Researcher: The target is an SseB protein C-terminal domain-containing protein from Pseudomonadaceae, possibly just one domain of it. Its sequence is: MSSTIHSTHYADSPDLALAALRHPTLEQALSSACAQLAVREAYLAALRDPAIGPQPRLLLAISGADVRGQRRLAALVAELLPDEVELDLIELADDNLSRAVRERCQAFYCA

The starting binder is a nanobody, numbered sequentially rather than by an antibody scheme: EVQLVESGGGLVQAGGSLRLSCVASGITISSSILAWYRQPPGNERDWVATIIGDKTDYADSVKGRFTVSRDNAKNTLYLQMNSLEPEDTATYYCWDYNNLIWGQGTLVTVSS

Where does it sit?

Modeller: All structures and binding outcomes here are computed, not measured. The nanobody covers the target's L21 to T25, where a loop enters a helix, using framework W47, CDR1's I33 and several CDR2 residues. CDR3 also reaches the neighbouring target strands at A17, A46 and R48.

Researcher: Does I to W at position 33, with Y to E at position 97, improve or worsen binding?

Modeller: It worsens predicted binding. Originally, I33 touches target L21 and L58, while Y97 lies against L21 and A46 and hydrogen-bonds to the R22 backbone. The mutant has no reliable placement. Extra bulk or a charge could disturb this nonpolar patch, but the effects aren't separated.

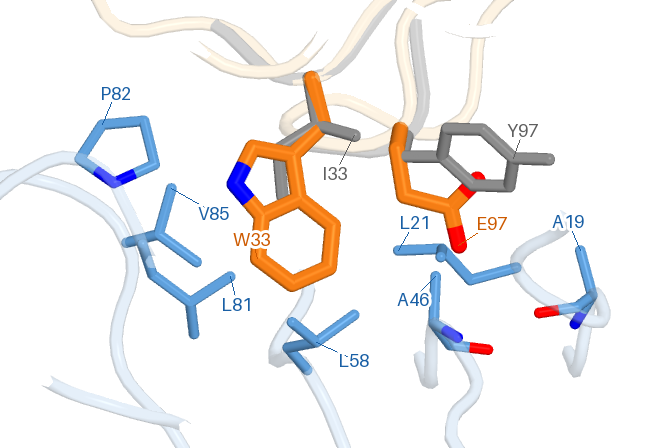
I to W at position 33 and Y to E at position 97, overlaid on the earlier pose, with old side chains gray, new ones orange and target residues including L21, A46 and L58 blue. Here and below, any dashes link polar atoms that lie close in one sampled model; the text follows the consensus of the predictions, so the two can differ.

Researcher: Does S to T at position 31, with Y to H at position 97, bring stronger binding?

Modeller: No, predicted binding roughly matches the start. Position 31 loses its contact with target E84. H97 keeps L21 and A46 and bonds to the target backbone at A20 instead of R22, while binder N98 gains target P56. Neither substitution is kept.

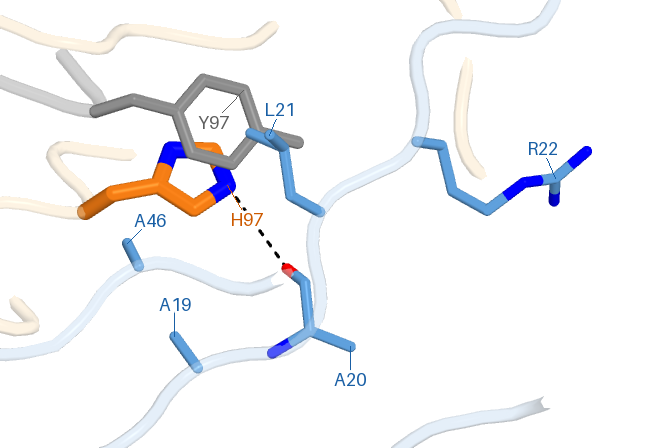
Y to H at position 97, with target A20, L21, R22 and A46.

Researcher: Is binding preserved, improved or reduced following I to P at position 52?

Modeller: Reduced, in the prediction. I52 in CDR2 rests against target L21 and H23, and the mutant finds no convincing pose. Proline has less reach and restricts the backbone, either of which could be responsible.

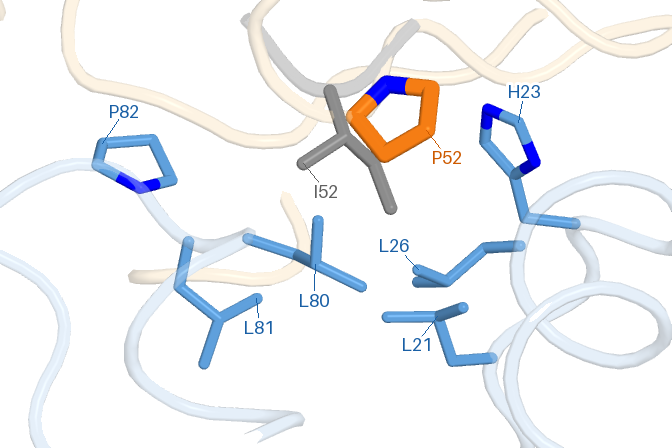
I to P at position 52, overlaid on the earlier pose near target L21, H23 and L81.

Researcher: Does S to N at position 31, with Y to H at position 97, outperform the best design so far?

Modeller: No, it is predicted to underperform. Its placement is too uncertain to tell whether the contacts with target E84, L21, A46 and R22 survive. H97 is tolerated alongside T31, so its effect may depend on the accompanying substitution.

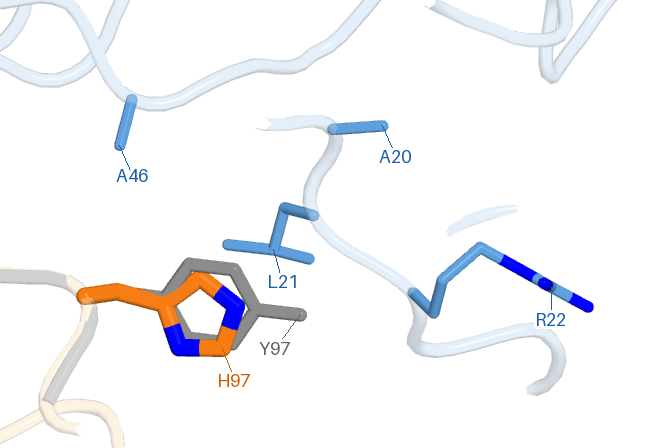
Y to H at position 97, overlaid on the earlier pose near target L21, R22 and A46.

Researcher: Y to I at position 97 leaves binding about equal. True or false?

Modeller: False; modelled binding is worse, with no dependable pose. Isoleucine is hydrophobic, but lacks the ring that covers target L21 and A46 and the hydroxyl that can reach the R22 backbone. Hydrophobicity alone seems insufficient.

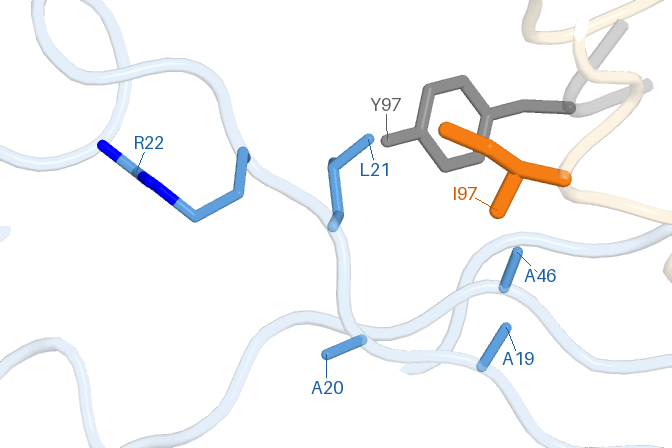
Y to I at position 97, with target L21, R22 and A46.

Researcher: Can you tell me whether I to H at position 52 improves or worsens binding?

Modeller: It is predicted to worsen it. Isoleucine's contacts with target L21 and H23 give way to an uncertain arrangement. A polar ring probably fits poorly among the target leucines nearby.

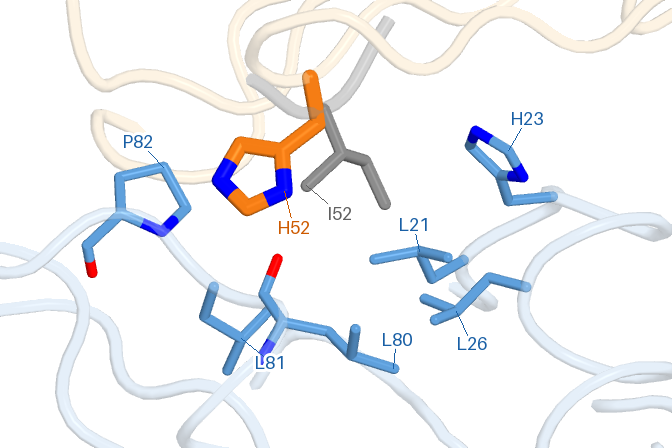
I to H at position 52, overlaid on the earlier pose near target L21, H23 and L81.

Researcher: Does S to N at position 31 alone strengthen binding?

Modeller: No, computed binding is about the same, so the starting design stays. N31 only grazes target Q55 and P56, where serine touches E84. Binder Y97 gains target A19 but loses its bond to R22. Since N31 alone is tolerated, H97 probably contributes to the setback when they are paired.

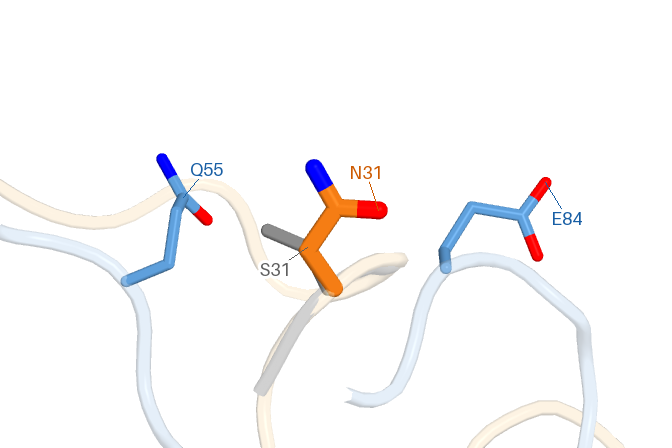
S to N at position 31, with the old binder overlaid on the new pose near target Q55 and E84.

Researcher: Is binding preserved, improved or reduced after I to T at position 52 and Y to L at position 97?

Modeller: Predicted binding is reduced, and the mutant cannot be placed reliably. Threonine offers target L21 and H23 less nonpolar surface, and leucine's side chain cannot hydrogen-bond to R22. Either could matter.

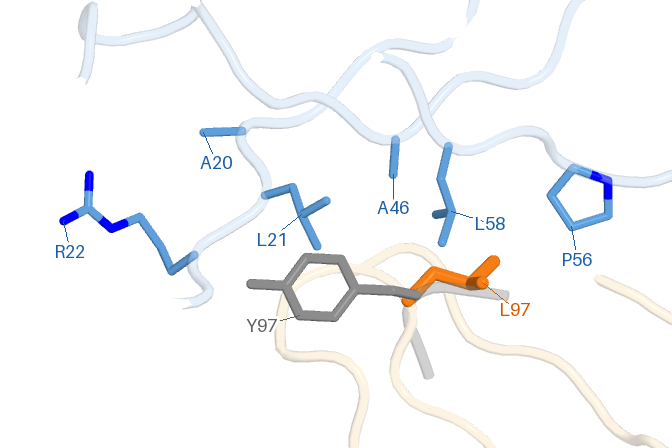
Y to L at position 97, with target L21, R22 and A46.

Researcher: Does W to L at position 95, with N to Y at position 98, outperform the best design so far?

Modeller: Yes, it is predicted to, and both CDR3 substitutions carry forward. W95 brushes target A19, whereas L95 has no persistent contact. Position 98 trades faint contacts with target P56 and V85 for faint ones with Q55, P56 and L58. These contacts don't explain the gain, and neither substitution can be credited alone.

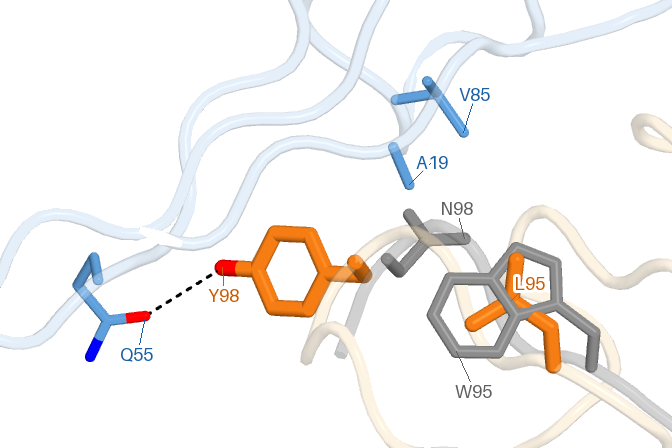
N to Y at position 98 and W to L at position 95, with target A19, Q55 and V85.

Researcher: The mutant with L to A at position 100 binds about as well as this new design. True or false?

Modeller: False; it is predicted to bind far worse. L100 in CDR3 spans target A17, A46, L47 and R48. Alanine's methyl is probably too small to cover that strand surface, and no clear pose emerges.

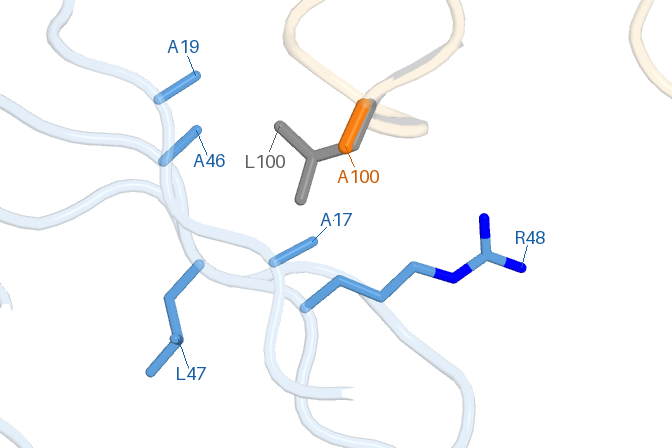
L to A at position 100, overlaid on the earlier pose near target A17, A46, L47 and R48.

Researcher: Does Y to F at position 98, with L to M at position 100, improve or worsen binding?

Modeller: It worsens computed binding. F98 lies against target A46, P56 and R57, a firmer contact than tyrosine makes. M100 keeps target A17 but exchanges A46, L47 and R48 for L18 and A19. Leaving leucine's spot may outweigh anything phenylalanine adds, though the pair doesn't isolate that.

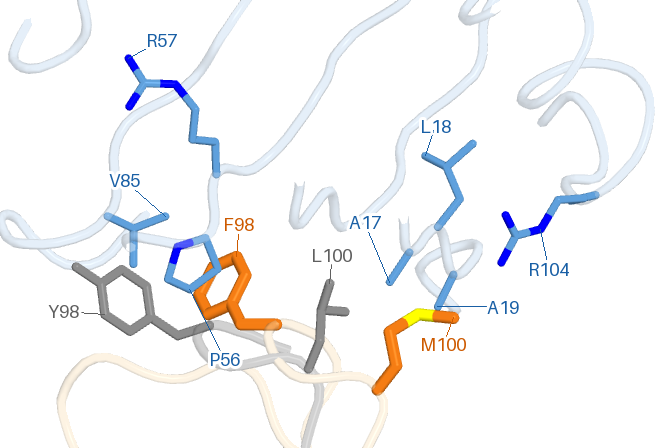
L to M at position 100 and Y to F at position 98, with target A17, L18, A19, P56 and R57.

Researcher: Does L to F at position 100 bring stronger binding?

Modeller: No, predicted binding weakens greatly. Leucine's fit between target A17 and R48 is replaced by an unresolved placement. Together with alanine and methionine, this suggests that the spot selects for shape as well as hydrophobicity.

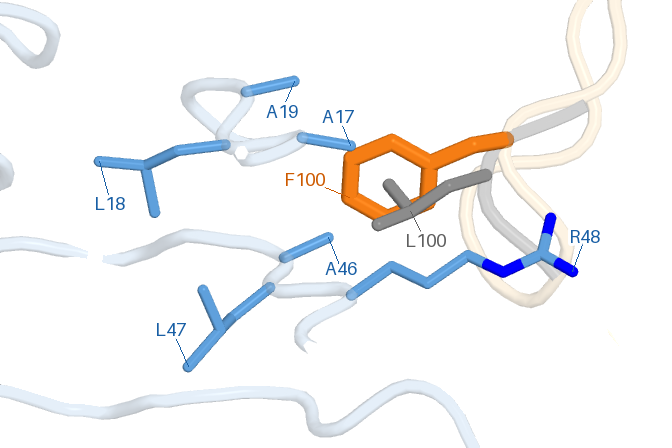
L to F at position 100, with target A17, A46, L47 and R48.

Researcher: Is binding preserved, improved or reduced following D to I at position 57?

Modeller: Sharply reduced, according to the prediction. D57 in CDR2 nestles against target H23, P24 and T25, hydrogen-bonding to both the backbone and side chain of T25. Isoleucine's side chain cannot make those bonds, which may be why no trustworthy pose remains.

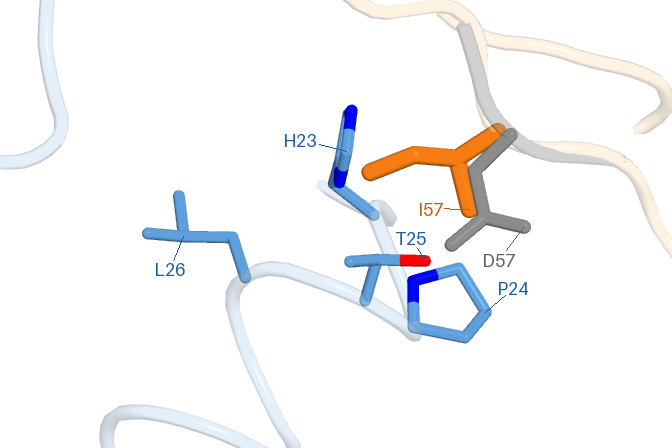
D to I at position 57, overlaid on the earlier pose near target H23, P24 and T25.

Researcher: Does D to N at position 57 outperform the best design so far?

Modeller: No, it is expected to bind far worse, and its position against target H23 to T25 becomes uncertain. Asparagine keeps aspartate's size but removes the charge and swaps an acceptor oxygen for a donor group. Helix starts often favor a carboxylate, which would account for both results here.

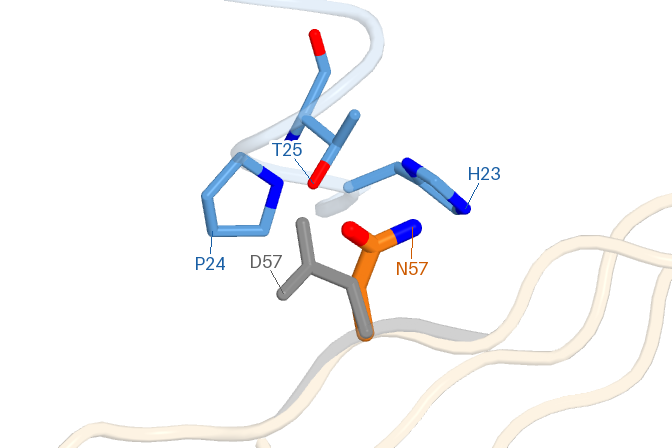
D to N at position 57, overlaid on the earlier pose near target H23, P24 and T25.

Researcher: I to L at position 52 leaves binding about equal. True or false?

Modeller: False; predicted binding is better, and L52 is kept. In the design it replaces, I52 touches target H23, L81 and P82. Leucine touches the same residues, while binder I33 loses target L58, so the contacts offer no clear explanation. Branching farther from the backbone may simply fit better.

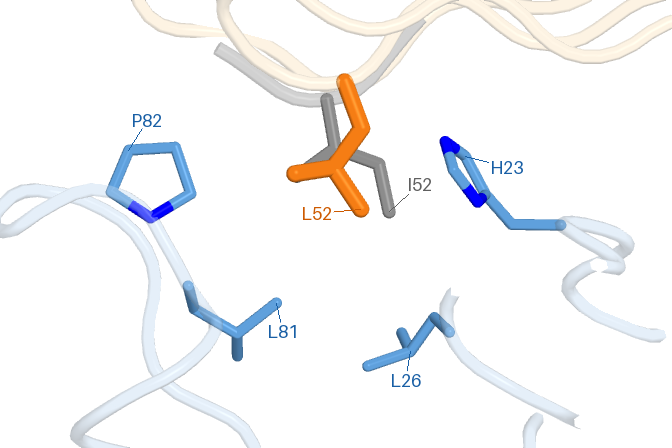
I to L at position 52, with target H23, L81 and P82.

Researcher: Does L to T at position 52, with G to A at position 53, improve or worsen binding?

Modeller: It greatly worsens modelled binding. Beforehand, L52 meets target H23, L81 and P82, and G53 skims P82; afterwards there is no reliable pose. Threonine may underfill the space, or alanine may strain the CDR2 turn.

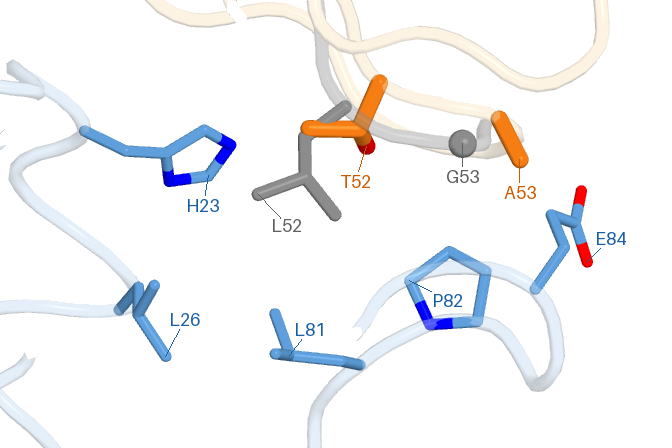
L to T at position 52 and G to A at position 53, overlaid on the earlier pose near target H23, L81 and P82.

Researcher: Does Y to L at position 98 bring stronger binding than the best design so far?

Modeller: Yes, stronger binding is predicted, and L98 is kept. Y98 by now rests on target L58, whereas leucine reaches both L58 and V85, plausibly a better match for those aliphatic side chains. Neighbours also shift: binder I33 leaves target V85 for L21 and P82, and binder L52 loses P82.

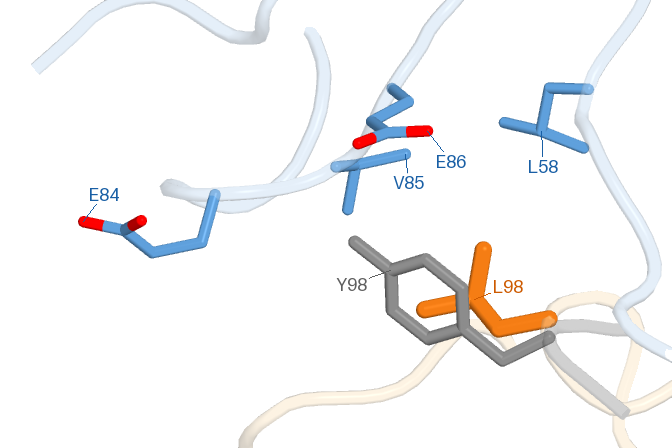
Y to L at position 98, with target L58 and V85.

Researcher: Which design is best overall?

Modeller: The one with I to L at position 52, W to L at position 95 and N to L at position 98. It is predicted to bind far better than the start, with moderate confidence in its interface. Its sequence is: EVQLVESGGGLVQAGGSLRLSCVASGITISSSILAWYRQPPGNERDWVATILGDKTDYADSVKGRFTVSRDNAKNTLYLQMNSLEPEDTATYYCLDYLNLIWGQGTLVTVSS

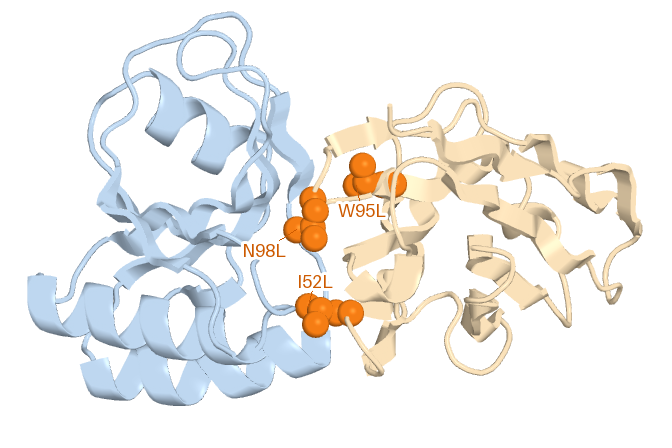
The whole final complex, with the target pale blue, the binder pale orange and side chains that differ from the start as orange spheres.

Researcher: What does this target want from a binder?

Modeller: The predictions favor hydrogen bonds along the target's A20 to T25, flanked by well-fitted nonpolar side chains. Binder D57 bonds to target H23 and T25, and binder Y97 covers L21 and A46 while bonding to the A20 and R22 backbone. The binder's Y37, W47, T50 and K55 add bonds along this stretch, though no mutant tests them.

Leucine is favored at position 100, against target A17 and A46 to R48, where the backbones of binder N99 and L100 also bond to R48. It is favored too at position 98, facing target L58 and V85, and at position 52. Position 31 appears tolerant, and L95's own contribution is unknown.

The predictions argue against removing the carboxylate at position 57, shrinking or enlarging L100, putting proline or polar residues at position 52, and replacing the aromatic ring at position 97 with an aliphatic chain.